Changing a nanobody against a clostridial DtxR-type protein

The target is an HTH dtxR-type domain-containing protein from Clostridia, or possibly one domain of it. Its site is largely helical and mixes hydrophobic and charged side chains.

Target sequence: MEKCINEQAKQLTPSAIKYLMATAQLCSAGEGARCVDVAARLNVSKPSAHAMIQNLCSLGLATKKRYGIVRLTPEGEAQAKLCEACYAPLYERMHAALALDEELCRSVALNVLSQSYERIDELAESLNTENTAYPMKEMYSL

Starting nanobody sequence: QVQLVESGGGLVQVGGSLRLSCVVSGSSIFGYNMGWYRQAPGKRREMVADISIFFAPLYAGSVKGRFTISRDNAKKTSYLQMNNVKPEDTGVYYCRLAKGGSYWGQGTQVTVSS

Backbone model:
Amino acid sequence: MEKCINEQAKQLTPSAIKYLMATAQLCSAGEGARCVDVAARLNVSKPSAHAMIQNLCSLGLATKKRYGIVRLTPEGEAQAKLCEACYAPLYERMHAALALDEELCRSVALNVLSQSYERIDELAESLNTENTAYPMKEMYSL
Amino acid sequence: QVQLVESGGGLVQVGGSLRLSCVVSGSSIFGYNMGWYRQAPGKRREMVADISIFFAPLYAGSVKGRFTISRDNAKKTSYLQMNNVKPEDTGVYYCRLAKGGSYWGQGTQVTVSS
């Protein structure tokens, strides 16, 4: 409907996805995220965090506010939720199926999410299909 | 079907320690973010600590250095170790599981007395 399922958000790098999710978590803790807090959370330099936050802004996923505060746009929040919905089950399944250690599980899950980003809505639905006896689905489709 | 049950709350003296537990049933917690929130009477629910698989734990400024969040994926449990408690730590503590949205527990009361 209003959500763009096409070309505007077809591809995010693994790094952009990490920043999007980190920013979303920090924003949920308060009034927004500061670039310095994002850098600390991801253990990266402040210039690197600044550059990637700027990239998120250019993609329409974030906006800068006064005093170095960053907030996600409605589209950024929606994309972050989709990323979170995909990332956790991917991580879980990679660990269960391949017996990978946590670091490798994080890397593999993140790369799968990035490579599949064009179809992230479909991926999210597929990974969370355990809701098959879900009466809300009838209401949702009205 | 996903349920979170907090325990370990109670009365604790200023400067004392308390350990809260949150057991999840109906879902694995492996790979999902978990958190602890608290609500004092007449106040909004506020984040206390958050733990993820990507990032270092996040703490509210008022508890940093005193509280530690941890998890045991095999036991489907999150822990909040509360040290050097203060009167302002009094409130109902809620566990959160971030899976497709938010699942919340019913809360456990922590009361800090002097």
């Amino acid at each position: 409907m209003e959500k763009c399922i096409n070309e505007q958000a077809k591809q995010l790098t693994p790094s952009a996805i990490k920043y999007l999710m980190a920013t979303a978590q920090l924003c949920s803790a308060g009034e927004g995220a500061r670039c310095v807090d994002v850098a600390a959370r991801l253990n990266v330099s402040k210039p690197s965090a600044h550059a990637m936050i700027q990239n998120l802004c250019s993609l329409g996923l974030a906006t800068k506010k006064r005093y170095g505060i960053v907030r996600l746009t409605p589209e950024g929040e929606a994309q972050a939720k989709l990323c979170e919905a995909c990332y956790a089950p991917l991580y879980e399944r990679m660990h269960a199926a391949l017996a990978l250690d946590e670091e490798l599980c994080r890397s593999v899950a993140l790369n799968v999410l990035s490579q599949s980003y064009e179809r992230i809505d479909e991926l999210a639905e597929s990974l969370n299909t355990e809701n098959t006896a879900y009466p809300m689905k009838e209401m949702y489709s009205l | 079907q996903v349920q979170l049950v907090e325990s370990g709350g109670g009365l604790v003296q200023v400067g004392g320690s308390l350990r809260l537990s949150c057991v999840v049933s109906g879902s694995s917690i492996f790979g999902y973010n978990m958190g602890w929130y608290r609500q004092a009477p007449g106040k909004r629910r506020e984040m206390v600590a958050d733990i993820s698989i990507f990032f270092a734990p996040l703490y509210a400024g008022s508890v940093k250095g005193r509280f530690t969040i941890s998890r045991d994926n095999a036991k489907k449990t999150s822990y909040l170790q509360m040290n050097n408690v203060k009167p302002e730590d009094t409130g109902v503590y809620y566990c959160r599981l971030a899976k497709g949205g938010s699942y919340w527990g019913q809360g456990t009361q922590v009361t800090v007395s002097s």

All structures and binding outcomes here are computed predictions, and none comes from an experiment. Residues are numbered sequentially along each chain, not by an antibody scheme.

At the start, the binder's CDR1 loop lies against target Ala88, Pro89, Tyr91, Glu92 and His95, while CDR2 covers a patch including target Met21, Arg41 and Tyr87. Each trial changes the reference, meaning the best design so far, and is judged against it. Changes carry forward only when a variant becomes the reference.

1. Q: What would you expect changing binder Tyr32 to Val and Pro57 to Leu to do to binding, if anything? A: Weaken it, by prediction. Tyr32 in CDR1 rests on target Ala88 and Pro89, while Pro57 in CDR2 only grazes target Arg41. Valine may be too short to replace the ring, but the variant cannot be placed reliably, and either change could be responsible.

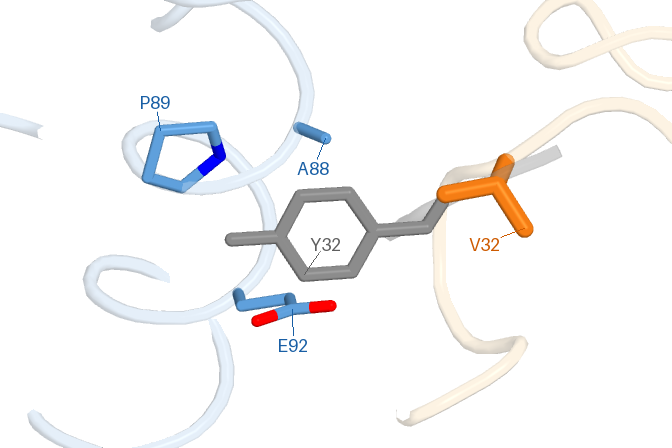
Tyr32 to Val beside target Ala88, Pro89 and Glu92, with the old side chain gray, the new one orange and target residues blue. Each close-up shows one of several predicted models, with close polar atoms joined by dashes; the discussion ignores those that don't recur across predictions.

2. Q: If you tried Ser52 to Met and Phe55 to Asn in the binder, what would you anticipate? A: A predicted decline, with no dependable model of the complex. In CDR2, Ser52 makes little contact, but Phe55 sits against target Met21, Ala22, Gln25, Arg41 and Leu42. A small polar amide probably suits this partly greasy patch poorly.

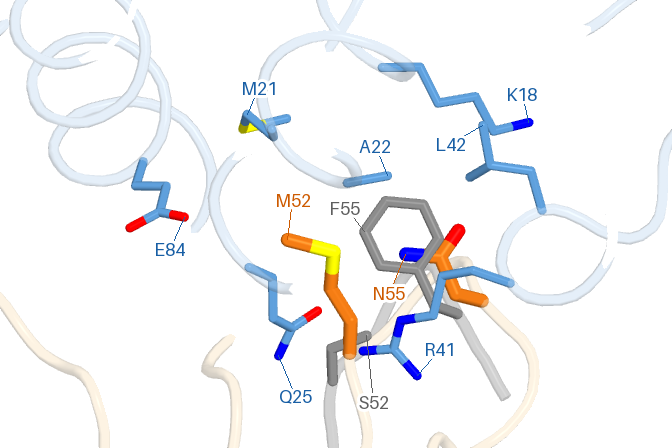
Phe55 to Asn and Ser52 to Met near target Met21, Gln25, Arg41 and Leu42.

3. Q: Is the variant with Ser28 to Thr and Pro57 to Leu predicted to be the better binder? A: No, predicted worse. Ser28 in CDR1 hydrogen-bonds to target Glu92 in the reference; the variant's contacts are uncertain. Leu57 appears in a second setback, which casts suspicion on it without isolating it.

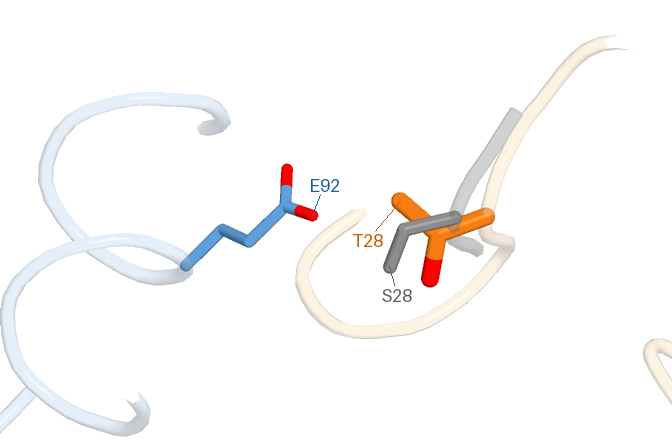
Ser28 to Thr beside target Glu92.

4. Q: Do binder Asn33 to Arg and Ile53 to Val bring a gain in affinity? A: Yes, predicted affinity improves, and this becomes the reference. Asn33 in CDR1 only brushes target Gln25, whereas the longer, positive arginine lies against it and forms a salt bridge with target Glu84. Val53 in CDR2 gives up target Tyr87 but keeps Tyr91 and the backbone hydrogen bond to Arg106. Binder Phe30 also reaches target Glu102. The new charge pair is a plausible cause, though the changes arrive together.

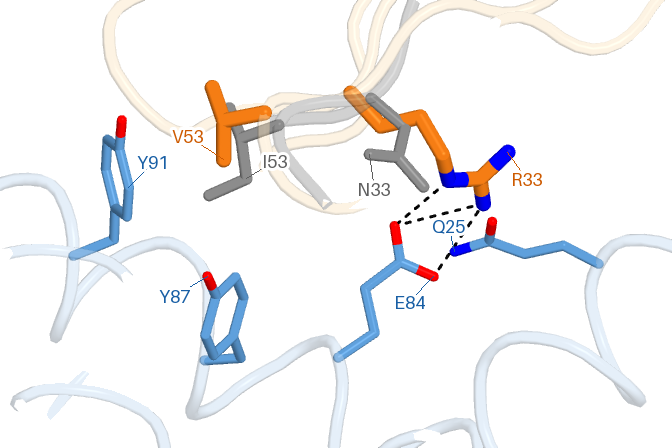
Ile53 to Val and Asn33 to Arg with target Gln25, Glu84, Tyr87 and Tyr91.

5. Q: What would you expect from changing binder Asp50 to Tyr and Phe55 to Gln? A: Much weaker predicted binding. No trustworthy pose emerges. Tyrosine cannot keep the salt bridge from Asp50 in CDR2 to target Arg41, and glutamine removes the ring lying against that same arginine, so the losses may compound.

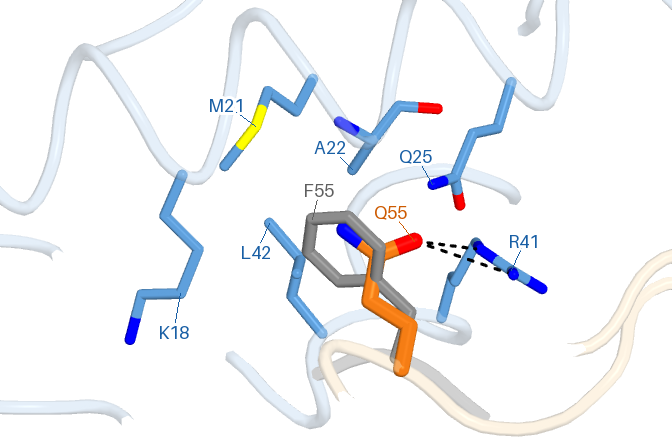
Phe55 to Gln near target Met21, Ala22, Arg41 and Leu42.

6. Q: If you tried Ser28 to Arg and Asp50 to Gln in the binder, what would follow? A: A decline in computed binding. Arg28 gains a salt bridge to target Glu92, but Gln50 trades the one with target Arg41 for a hydrogen bond to the target's own Ser28. Binder Phe30 and Tyr32 also lose contact with target Glu102 and Glu92, respectively. The new bridge apparently does not repay these losses.

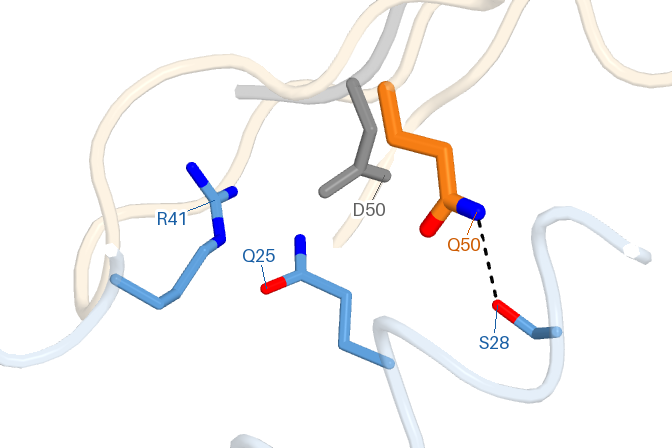
Asp50 to Gln with target Gln25, Ser28 and Arg41.

7. Q: Is the variant with Phe30 to Leu and Arg33 to Gly predicted to bind better? A: No, predicted worse. Leu30 in CDR1 holds target Tyr91 and His95 but misses Glu102. Glycine has no side chain to reach target Gln25 or Glu84, so both changes may cost something.

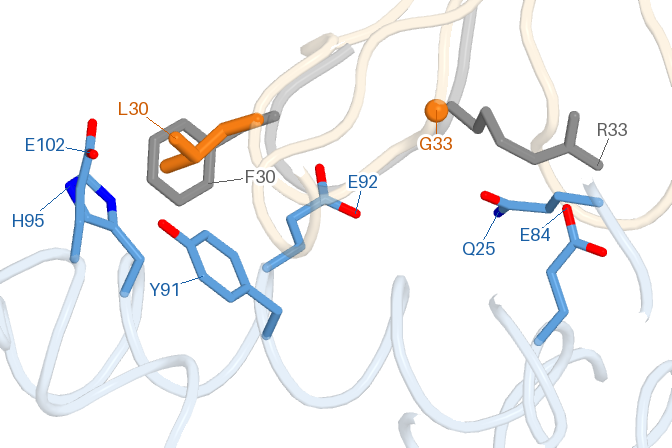
Phe30 to Leu and Arg33 to Gly with target Gln25, Glu84, Tyr91, His95 and Glu102.

8. Q: Do binder Gly31 to Leu and Phe54 to Arg raise affinity? A: No, predicted affinity falls sharply, and no reliable pose remains. Gly31 in CDR1 skims target Ala88 and Tyr91, where leucine may not fit. Phe54 in CDR2 nestles among target Lys18, Met21, Tyr87, Arg106 and Leu110, where another positive charge could be repelled.

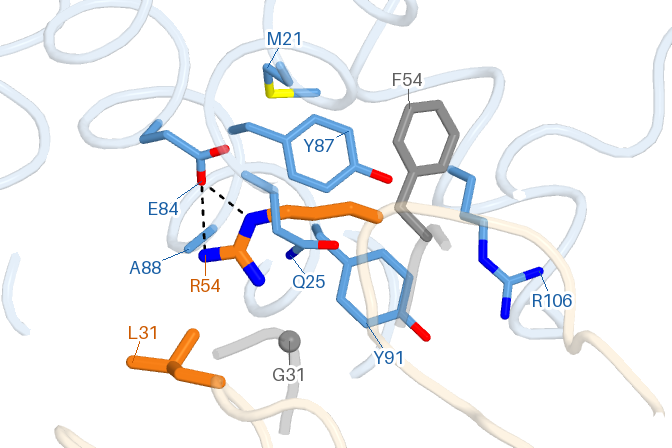
Phe54 to Arg and Gly31 to Leu near target Met21, Tyr87, Ala88, Tyr91 and Arg106.

9. Q: What should changing binder Val53 to Ile and Phe54 to Leu do to binding? A: Probably nothing, the prediction says. Ile53 keeps target Tyr91 but lacks the backbone bond to Arg106, and Leu54 retains only target Lys18 and Tyr87. Binder Phe55 picks up target Lys18, while binder Phe30 loses target Glu102. A smaller hydrophobic residue seems adequate at position 54.

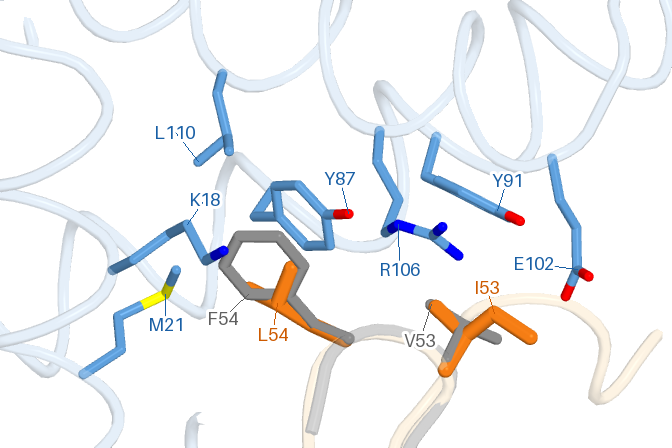
Phe54 to Leu and Val53 to Ile near target Lys18, Tyr87, Tyr91 and Arg106.

10. Q: If you tried Gly31 to Leu and Gly100 to Ala in the binder, what would you anticipate? A: A large predicted decline, without a dependable pose. Gly100 in CDR3 has only glancing contact with target Asn128. Leu31 again accompanies a steep drop, consistent with crowding near target Ala88 and Tyr91.

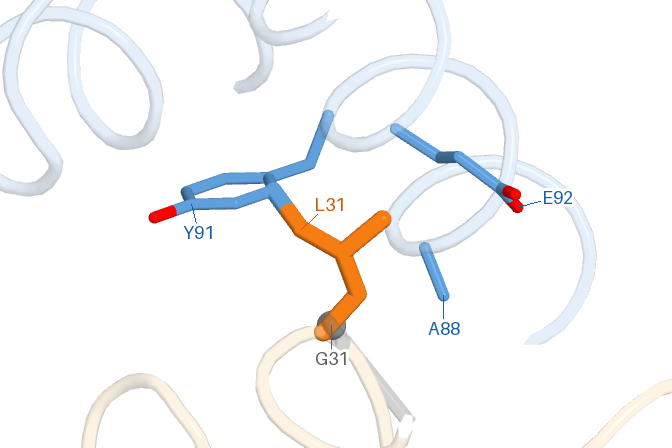
Gly31 to Leu beside target Ala88, Tyr91 and Glu92.

11. Q: Is the variant with Phe30 to Ser and Phe55 to Trp predicted to be the better binder? A: No, predicted worse. Trp55 covers the same target residues as phenylalanine, but little Ser30 scarcely reaches target Tyr91, Glu92 and His95. Lost packing at position 30 is the likelier explanation, though tryptophan is not cleared.

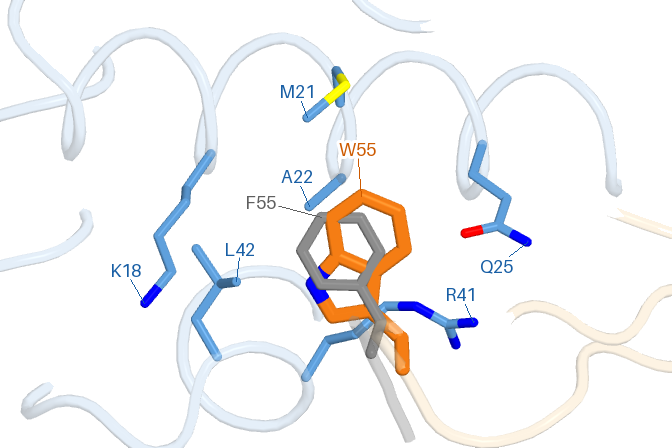
Phe55 to Trp near target Met21, Ala22, Gln25, Arg41 and Leu42.

12. Q: Are binder Phe54 to Leu and Ala98 to Gly a gain-of-affinity pair? A: No, predicted affinity is about unchanged. Leu54 contacts target Lys18, Tyr87 and Leu110, and binder Phe55 gains target Lys18. Gly98 in CDR3 gives up only a faint touch on target Glu84, which seems dispensable.

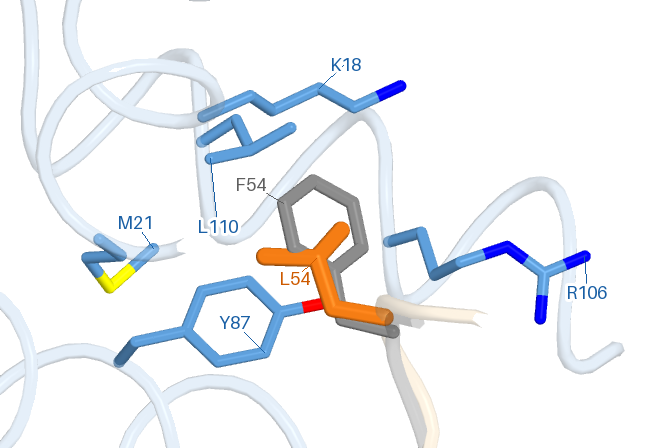
Phe54 to Leu among target Lys18, Met21, Tyr87, Arg106 and Leu110.

13. Q: What would you expect changing binder Gly31 to Asn and Ala98 to Lys to do? A: Weaken predicted binding greatly. Lysine might in principle pair with target Glu84, but there is no reliable pose to show it. Both polar and hydrophobic replacements for Gly31 now accompany large drops, suggesting a need for glycine's small size or backbone freedom.

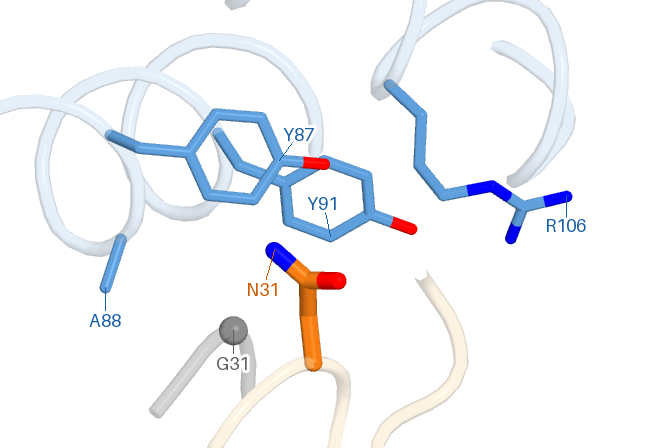
Gly31 to Asn near target Tyr87, Ala88, Tyr91 and Arg106.

14. Q: If you tried Ser28 to Thr and Phe54 to Leu in the binder, what would follow? A: A predicted improvement, making this the reference. Thr28, with its extra methyl group, presses against target Glu92, which serine only grazes by this stage. Leu54 keeps target Lys18, Tyr87 and Leu110. Its earlier neutral showings point toward Thr28 as the help, which would lay trial 3's decline on Leu57, but neither is tested alone.

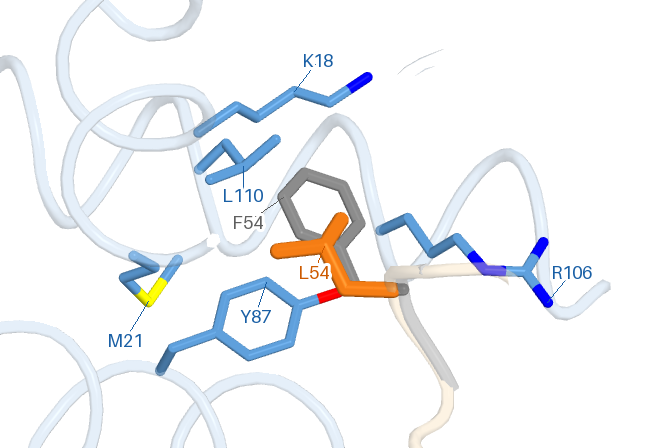
Phe54 to Leu with target Lys18, Met21, Tyr87, Arg106 and Leu110.

15. Q: Is the variant with Tyr32 to Arg and Gly101 to Lys predicted to bind better? A: No, predicted worse. Arg32 stays on target Ala88 and Pro89 and adds a salt bridge to Glu92, while position 101 in CDR3 has no lasting target contact either way. The contacts do not explain the decline.

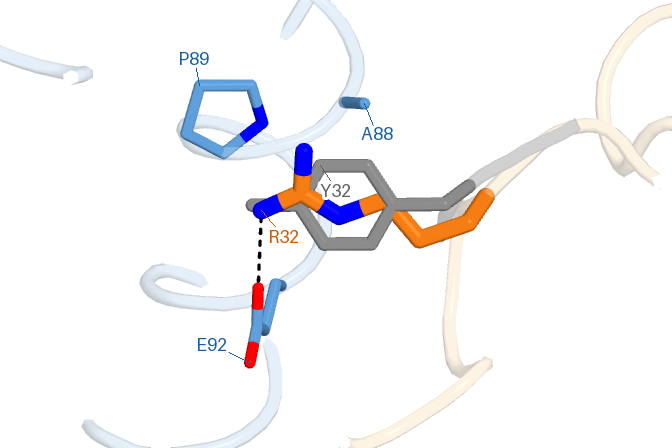
Tyr32 to Arg beside target Ala88, Pro89 and Glu92.

16. Q: Do binder Gly100 to Leu and Ser102 to Asp bring a gain in affinity? A: No, predicted affinity stays about level. Leu100 settles against target Asn128, while position 102, also in CDR3, makes no stable target contact before or after. The added packing may be worth little, or aspartate may offset it.

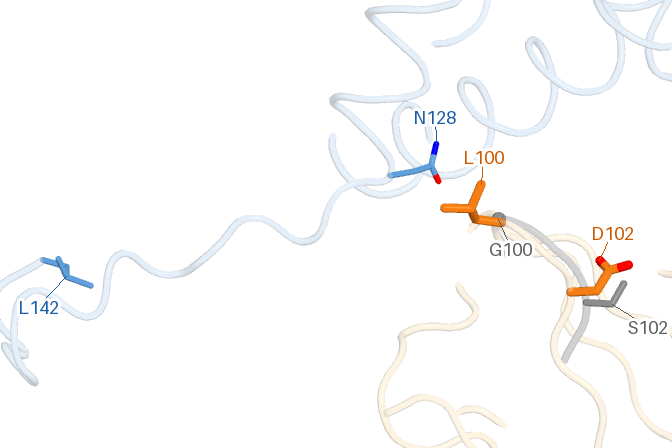
Gly100 to Leu and Ser102 to Asp with target Asn128 and Leu142.

17. Q: What would you expect from changing binder Pro57 to Thr and Gly100 to Leu? A: Stronger predicted binding, and this becomes the reference. Leu100 again meets target Asn128. Thr57 still only brushes target Arg41, but neighboring binder Ala56 gains packing and a backbone-to-backbone hydrogen bond with that arginine. Threonine may let CDR2 settle closer in a way leucine does not, although the gain belongs to the pair.

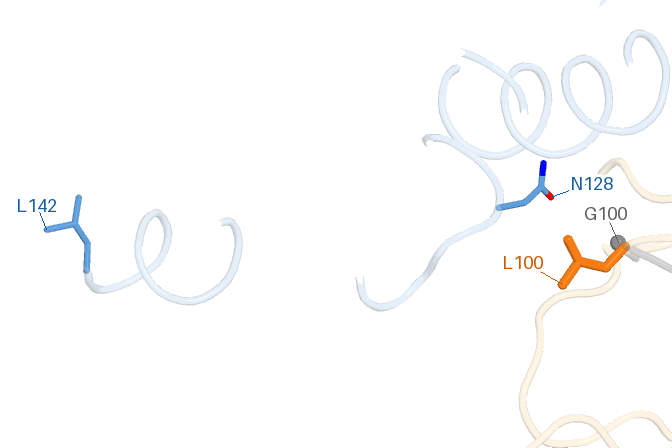
Gly100 to Leu with target Asn128 and Leu142.

18. Q: If you tried Lys99 to Ala and Ser102 to Asp in the binder, what would you anticipate? A: A large predicted decline, with no trustworthy pose. Lys99 in CDR3 only lightly meets target Glu130, and Ser102 has no steady target partner, so contacts explain little. Making the loop more negative near that glutamate may be unfavorable.

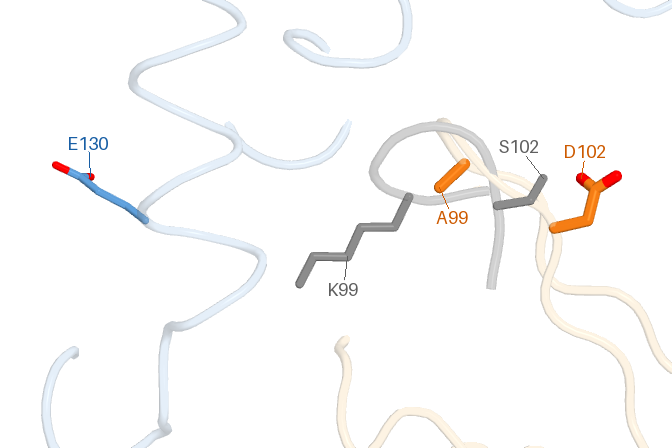
Lys99 to Ala and Ser102 to Asp with target Glu130.

The best design is that of trial 17, carrying Ser28 to Thr, Asn33 to Arg, Ile53 to Val, Phe54 to Leu, Pro57 to Thr and Gly100 to Leu. It is predicted to bind far better than the start, with moderate confidence in the modelled interface.

Final sequence: QVQLVESGGGLVQVGGSLRLSCVVSGSTIFGYRMGWYRQAPGKRREMVADISVLFATLYAGSVKGRFTISRDNAKKTSYLQMNNVKPEDTGVYYCRLAKLGSYWGQGTQVTVSS

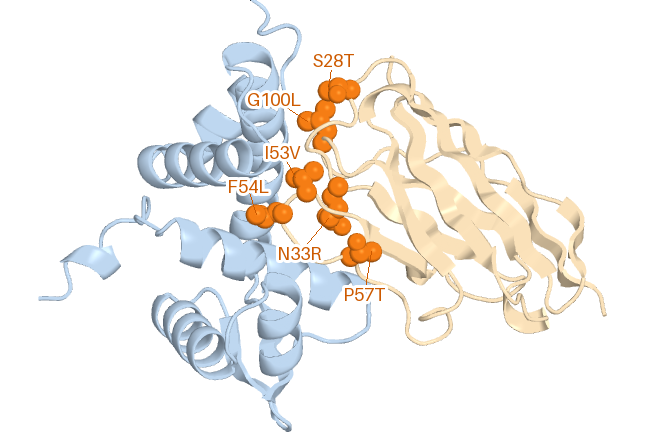
The final complex, with the target pale blue, the binder pale orange and side chains that differ from the start as orange spheres.

The predictions favor an interface carried by the binder's CDR1 and CDR2. They favor an aromatic Phe30 against target Tyr91 and His95, Tyr32 over target Ala88 and Pro89, and Phe55 on the patch around target Met21 and Leu42. Moderate hydrophobic side chains suffice at binder positions 53 and 54. Charges match where binder Arg33 meets target Glu84 and binder Asp50 meets target Arg41, which binder Ala56 and Leu58 also hold. Binder Thr28, Thr57 and Leu100 belong to favored combinations.

Since every trial pairs two changes, the cautions are inferences. The predictions argue against a larger residue at binder position 31, small or polar ones at 30 and 55, leucine at 57, breaking either salt bridge, and removing Lys99 while adding an acid nearby.